# Binding the exposed strand and aromatic patches of formyltetrahydrofolate deformylase

## The surface being covered

The binder covers a face of the target built mostly from strands: greasy side chains, several aromatic rings, and a scatter of lysine, arginine and acidic residues around them. The target is formyltetrahydrofolate deformylase from Gammaproteobacteria, possibly a single domain of it. The enzyme splits formate from 10-formyltetrahydrofolate.

Every structure and every binding effect described here was computed, not measured in an experiment.

Target sequence: MQHEKNHFILKISCPATSGIVAAVASCLAGNGCYIGEMAQFDDEYSGTFFMRAVFRFNDGHDGDIQQLKTGFDVVAKDFAMQWELHDTRRPMRVLFVVRCAFC

Starting design: EKISKKEFKKIVKRIAKIIKFLFGDEHEDDDDNIIERYYDKHDDDDDDGEGEAEFEIEVNANDSKNFVMSIGELLLKNLKKFGLELEVKV

Predicted starting complex, target first:
Amino acid sequence: MQHEKNHFILKISCPATSGIVAAVASCLAGNGCYIGEMAQFDDEYSGTFFMRAVFRFNDGHDGDIQQLKTGFDVVAKDFAMQWELHDTRRPMRVLFVVRCAFC
Amino acid sequence: EKISKKEFKKIVKRIAKIIKFLFGDEHEDDDDNIIERYYDKHDDDDDDGEGEAEFEIEVNANDSKNFVMSIGELLLKNLKKFGLELEVKV
């Protein structure tokens, strides 16, 4: 029985506007998800909204993830989101390098 | 245009917050794997204020390479306004 470790992570970025949180939460809830965590971050400098949601399916079934992705794509298009939805995966190392040639 | 090292530090602090928010996994006890480094190549008295500076942040990402690169493109678009460069290594 592996049901208590089947959680998923949704990450988004898009232009900041009203209604994003409600739309994301409604989509997840309408697809039978329990949201365990939801956090948001506004970068006021760029006007970009970021969100991270951790959730699971109420019945713990992995097959629903593809159906959820299809339904979420409608929301993502409405808000011009960049997004990724995934289960637990083997992480990769990523290095971000910001350079100033003339400081 | 040229920015100061003080301004550069403010900008990279904001970039680090975004990256930590997106890629800092609070469900894993390995958040200690976020490594930040700042390099200033002008410890020698460069009084004209010119020099190179570099900020690095290294994370574990559970996301696809495509998503990581799309975030990199978004960050680069914002950094270009200050004449800064961004490289993403996977």

The 90-residue binder began with two of its strands, 2 and 3, paired through their backbones with the target strand M92 to C100. Binder helix 1 lay over target F41, F50, F96 and V98, and helix 2 reached target K11, W83 and E84. Each design below made its swaps on the incumbent, meaning the best design so far.

## Helix 1, strand 2 and the start of helix 2

The first design combined L22->S, E54->Q and I57->M, and its predicted binding was sharply reduced. In the incumbent, L22 sat on target F50, E54 formed a salt bridge with target R99, and I57 lay against target F96. The model found no dependable placement for the new binder, so there were no new contacts to compare. Serine's short, polar side chain probably gave F50 poorer cover, but the three swaps cannot be separated.

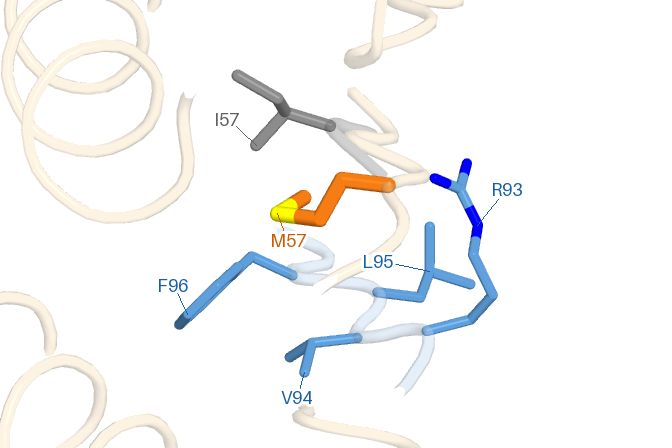
Close-up of I57->M near target R93, V94, L95 and F96, with the variant laid onto the earlier design's pose; the old side chain is gray, the new one orange and the target's residues blue. Here and below, any dashes link polar atoms that lie close in one sampled model; some don't hold up in repeat predictions, and the text doesn't count them.

The next design carried F67->L alone, and it underperformed in silico by a wide margin. F67, on helix 2, had rested on target K11, W83 and E84. Again no trustworthy pose emerged. Leucine is smaller and lacks an aromatic ring, which likely suited the neighborhood of W83 less well.

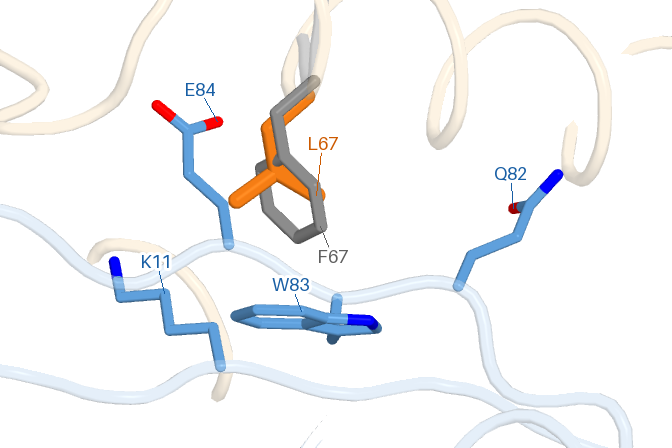
Close-up of F67->L near target K11, Q82, W83 and E84.

## Strands 2 and 3 along the target strand

D32->E and K89->R went in together, and this design came out ahead in the prediction, so both swaps were carried forward. The contacts do not explain why. Residue 32, in a loop, had no steady target contact before or after. R89 kept K89's backbone pairing and packing with target L95, and its positive charge still sat near target R99. Elsewhere, N60 even lost its hold on target R93.

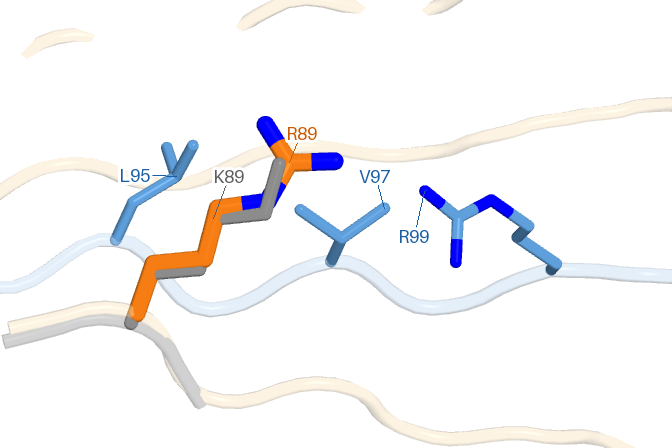
Close-up of K89->R near target L95, V97 and R99.

F55->W, E58->Y and E85->I followed as a set, and computed binding went down. W55 kept the pairing and packing on target V98, and I85 kept its backbone pairing with target R99. The clear change was at 58: the glutamate had bridged to target R93 and packed on L95, whereas the tyrosine touched only L95. Losing that charge pair may have cost something, though the set leaves this unproven. The incumbent stayed.

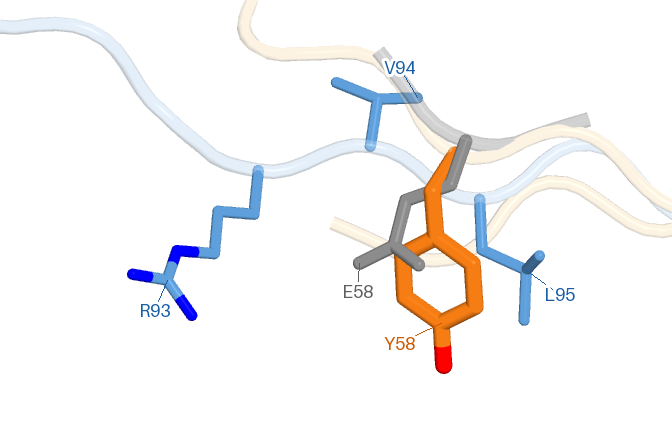
Close-up of E58->Y near target R93, V94 and L95.

## The loops and the far end of helix 2

D63->S was a lone swap in the loop before helix 2, and it outperformed the incumbent in silico. D63 had formed a salt bridge with target K11 and a hydrogen bond to H86, but its negative charge also sat close to target E84. S63 hydrogen-bonded to both K11 and E84, and the backbone of neighboring N62 picked up K11 too. Relief from the repulsion at E84 is the likely reason. S63 was carried forward.

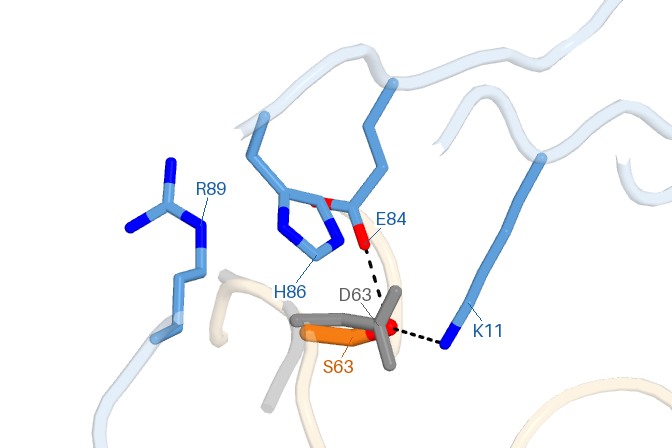
Close-up of D63->S near target K11, E84, H86 and R89.

With H27->Y and N78->S, predicted binding was reduced. H27, in a loop, had hydrogen-bonded to target E37; Y27 had no steady partner. Position 78, on helix 2, only grazed target S46 with either residue. The lost hydrogen bond is a plausible cause, but the two swaps were never split. The incumbent held.

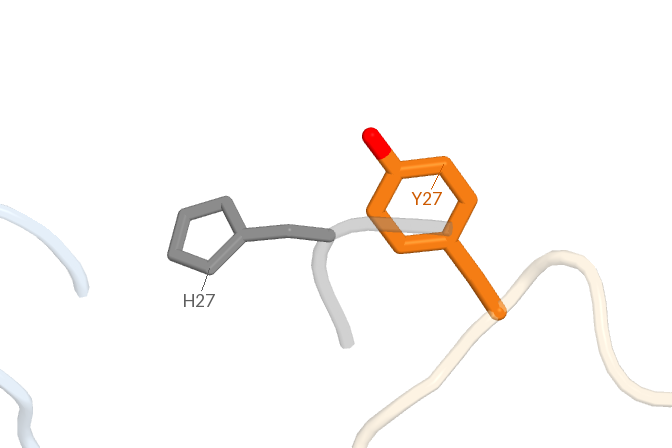
Close-up of H27->Y, with the old binder laid onto the new pose; no target residue is close enough to be drawn.

## The greasy core and the strand ends

F8->Y, N60->D and F82->L made up a design that came out far behind in the prediction. D60 gained a salt bridge with target R93, and L82 gained a contact with target Y45. Y8, however, gave up target V98 and leaned on C100 and F102 instead, while G51's backbone pairing slid from target C103 to F102. Tyrosine's polar hydroxyl may have suited this greasy patch poorly; the set does not isolate it. The incumbent was kept.

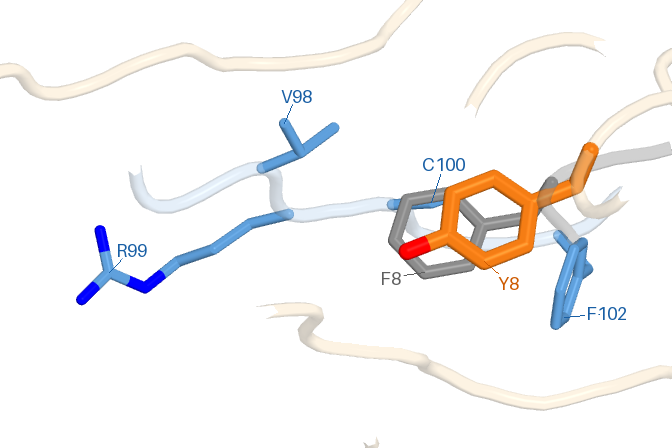
Close-up of F8->Y near target V98, R99, C100 and F102.

A53->G, E54->Y and I57->L were tried next, and computed binding went down. G53 kept its backbone pairing with target C100. Y54 still lay on target R99 but lost the salt bridge and the contact with V97, and L57 kept its pairing with target F96 without packing on it. G51 again paired with F102 in place of C103. Glycine's flexibility may have loosened the strand, although nothing here singles it out. The incumbent did not change.

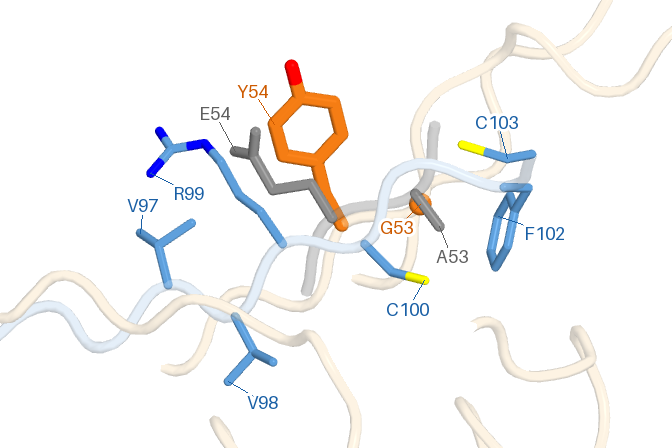
Close-up of E54->Y and A53->G near target V97, V98, R99, C100, F102 and C103.

I19->T and L86->Y together underperformed in silico. T19, on helix 1, still touched target F96. On strand 3, L86 had packed on F96 as well, but Y86 merely brushed target R99 and C100. The whole pose shifted, and F8 traded V98 for A101 and F102. A larger, more polar side chain probably fitted the greasy site at F96 less well. The incumbent remained in place.

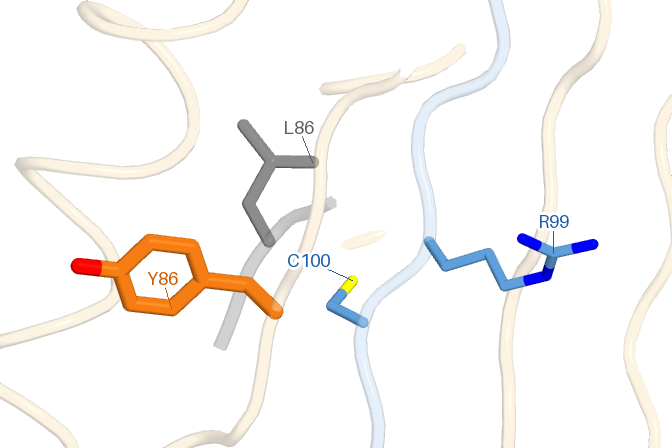
Close-up of L86->Y near target R99 and C100, with the old binder laid onto the new pose.

E54->R, F67->A and L79->Y were combined, and predicted binding dropped severely. The incumbent had E54 bridged to target R99, F67 on K11, W83 and E84, and L79 on V98. No reliable pose was returned for the new design. Arginine at 54 would have set a positive charge near R99, a likely penalty, but its share of the loss is unknown. The incumbent stood.

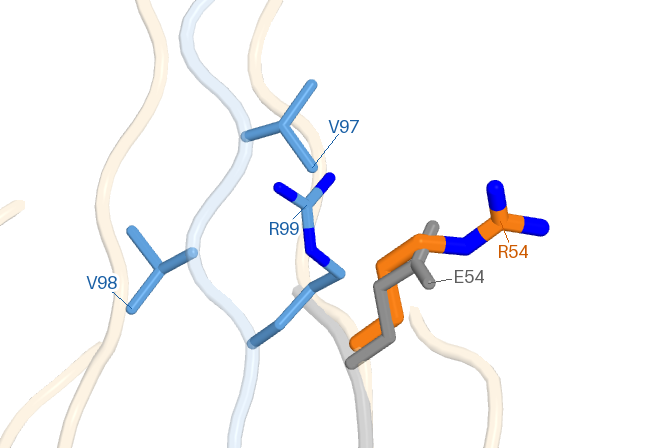
Close-up of E54->R near target V97, V98 and R99.

L22->Y and E50->I gave a design that fell far behind in the prediction. Y22 kept L22's backbone hydrogen bond to target K11 and its packing on F50, and its side chain added a hydrogen bond to the backbone of I12. At 50, in the loop before strand 2, the glutamate's contact with target F102 shrank to a light touch on C103. These contacts do not account for so large a loss, and the incumbent was retained.

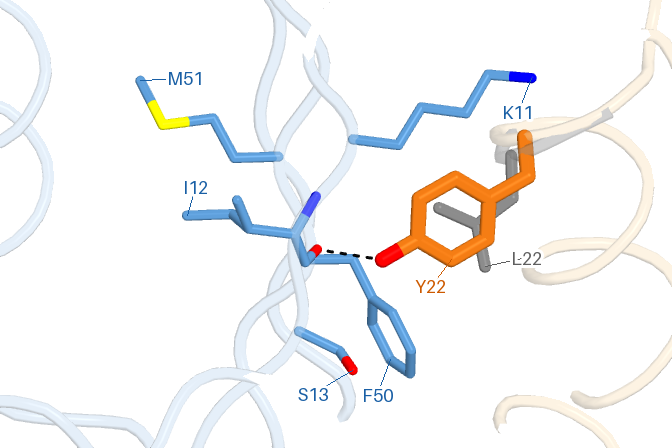
Close-up of L22->Y near target K11, I12, S13, F50 and M51.

## Strand 2 and helix 2 revisited

E52->L and V68->L came out behind in the prediction. L52 moved from target A101 to R99, while L68 covered the same target residues as V68, M92 and V94. Elsewhere, G51 lost its backbone pairing with target C103 and I57 lost its packing on F96. The missing pairing may be part of the explanation. The incumbent carried on.

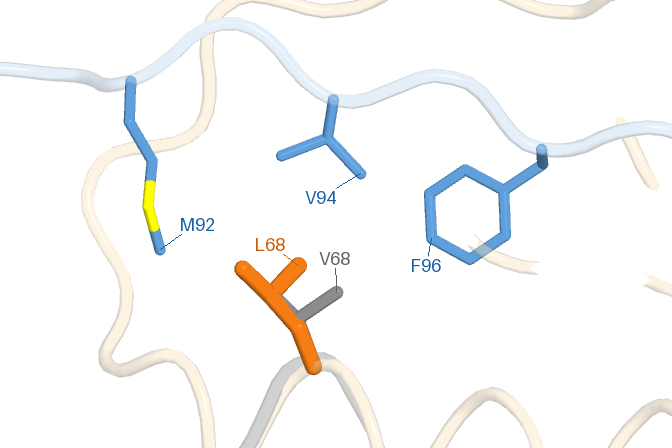
Close-up of V68->L near target M92, V94 and F96.

G24->V, E54->I and I57->L were made together, and predicted binding improved. V24, in a loop, touched nothing steadily, as before. I54 kept its packing on target R99 but gave up the salt bridge and V97; L57 kept its pairing with F96 but not the packing. In return, F8 reached target C103, R14 reached D43, and the N33 backbone hydrogen-bonded to R93. Those gains may have offset the losses, though no single swap can be credited. All three were carried forward.

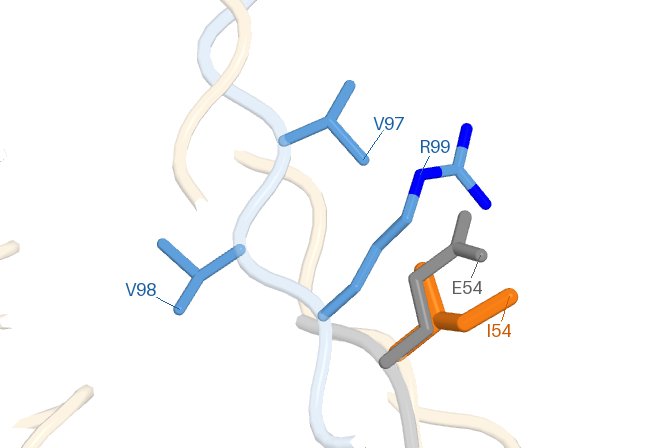
Close-up of E54->I near target V97, V98 and R99.

F67->L was then repeated by itself on this new incumbent, and computed binding again went down steeply. This time there was a pose to read: L67 kept target K11 and E84 but lost Q82 and W83. The missing aromatic contact with W83 is the likely cause. F67 stayed.

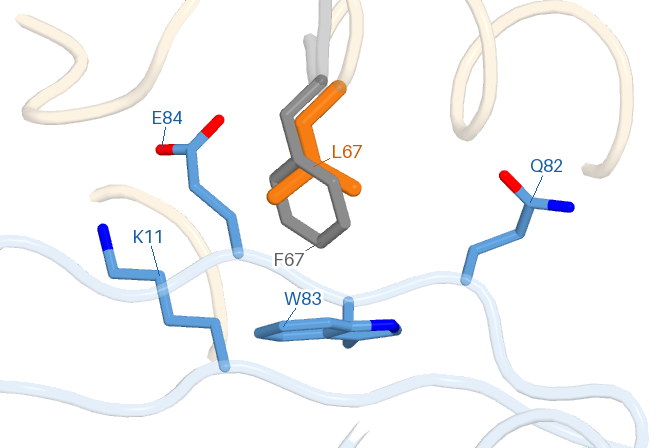
Close-up of F67->L near target K11, Q82, W83 and E84.

L57->I and V68->A formed a pair that underperformed in silico. I57 regained its packing on target F96, yet A68 only skimmed M92, V94 and F96, which V68 had covered properly. Alanine is probably too small to fill that space, although the pair was not separated. The incumbent kept L57 and V68.

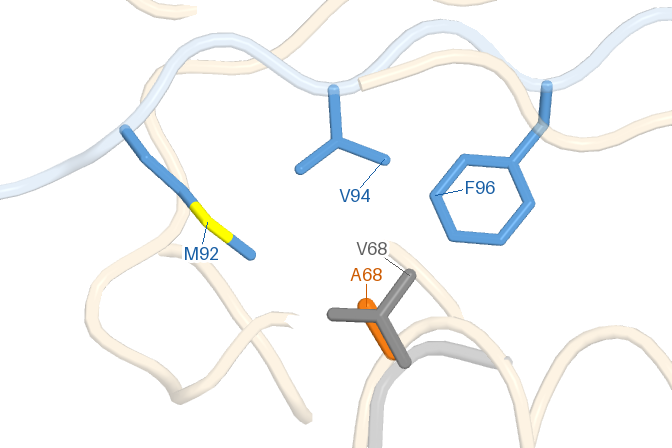
Close-up of V68->A near target M92, V94 and F96.

F21->Y, E26->A and E50->W together left predicted binding heavily reduced. Y21 hydrogen-bonded to the backbone of target A39 and Q40, but lost F21's contacts with M51 and R52. A26 removed a negative charge near target E37, and W50 packed on F102 and C103. The added hydroxyl may have been unwelcome in F21's largely greasy site, but the set hides its share. The incumbent was untouched.

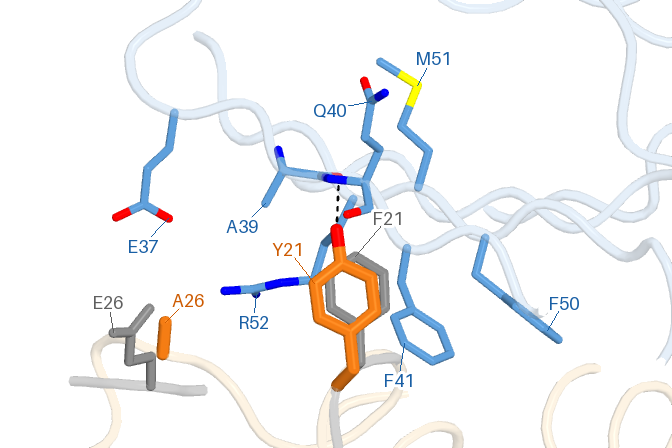
Close-up of F21->Y and E26->A near target E37, A39, Q40, F41, F50, M51 and R52.

F82->E and E85->R left predicted binding essentially unchanged, so neither was adopted. Residue 82 had no steady target contact in either form, and R85 kept E85's backbone pairing with target R99. That fits two positions whose side chains matter little here.

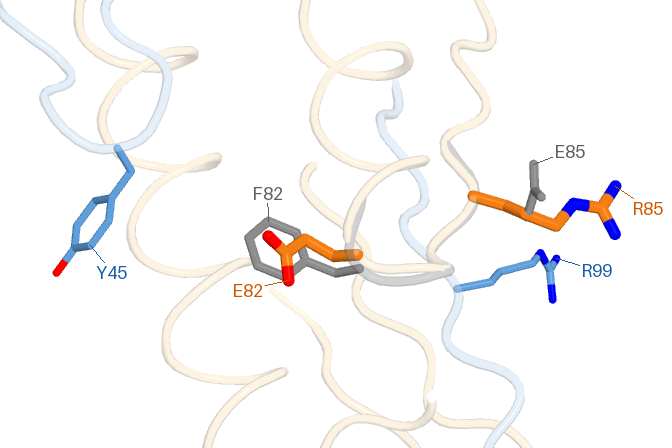
Close-up of F82->E and E85->R near target Y45 and R99.

## The best design and what this target wants

The best design carried G24->V, D32->E, E54->I, I57->L, D63->S and K89->R, and its predicted binding was far better than the starting design's.

Final design: EKISKKEFKKIVKRIAKIIKFLFVDEHEDDDENIIERYYDKHDDDDDDGEGEAIFELEVNANSSKNFVMSIGELLLKNLKKFGLELEVRV

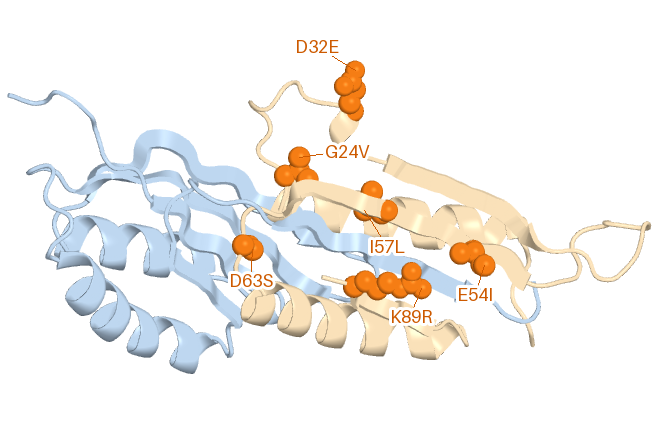
The whole final complex, with the target pale blue, the binder pale orange and the side chains that differ from the start shown as orange spheres.

The predictions favored, above all, a phenylalanine at 67 against target K11, W83 and E84: leucine alone failed to match it twice, and alanine fared badly within a set. They also favored a small, neutral, polar residue at 63, where serine served both K11 and E84 without aspartate's negative charge.

Other lessons are less certain because swaps came together. Greasy residues looked best at F8, I19, F21, L22 and L86, which cover target F41, F50, F96 and V98; every more polar replacement tried there belonged to a losing design. Valine at 68 looked well sized, since both leucine and alanine appeared in designs that fell behind. E58 was worth keeping for its salt bridge with target R93.

Position 54 accepted glutamate or isoleucine in leading designs, so its salt bridge with R99 was not essential; glutamine, tyrosine and arginine all appeared in losing sets. Position 57 likewise accepted isoleucine or leucine. Strands 2 and 3 should keep their backbone pairing with target M92 to C100, and G51 its pairing with C103. The side chains at 82 and 85 seemed free to vary, at least to glutamate and arginine. The predictions gave most reason to avoid shrinking F67, adding hydroxyls to the greasy core, and placing negative charge beside E84.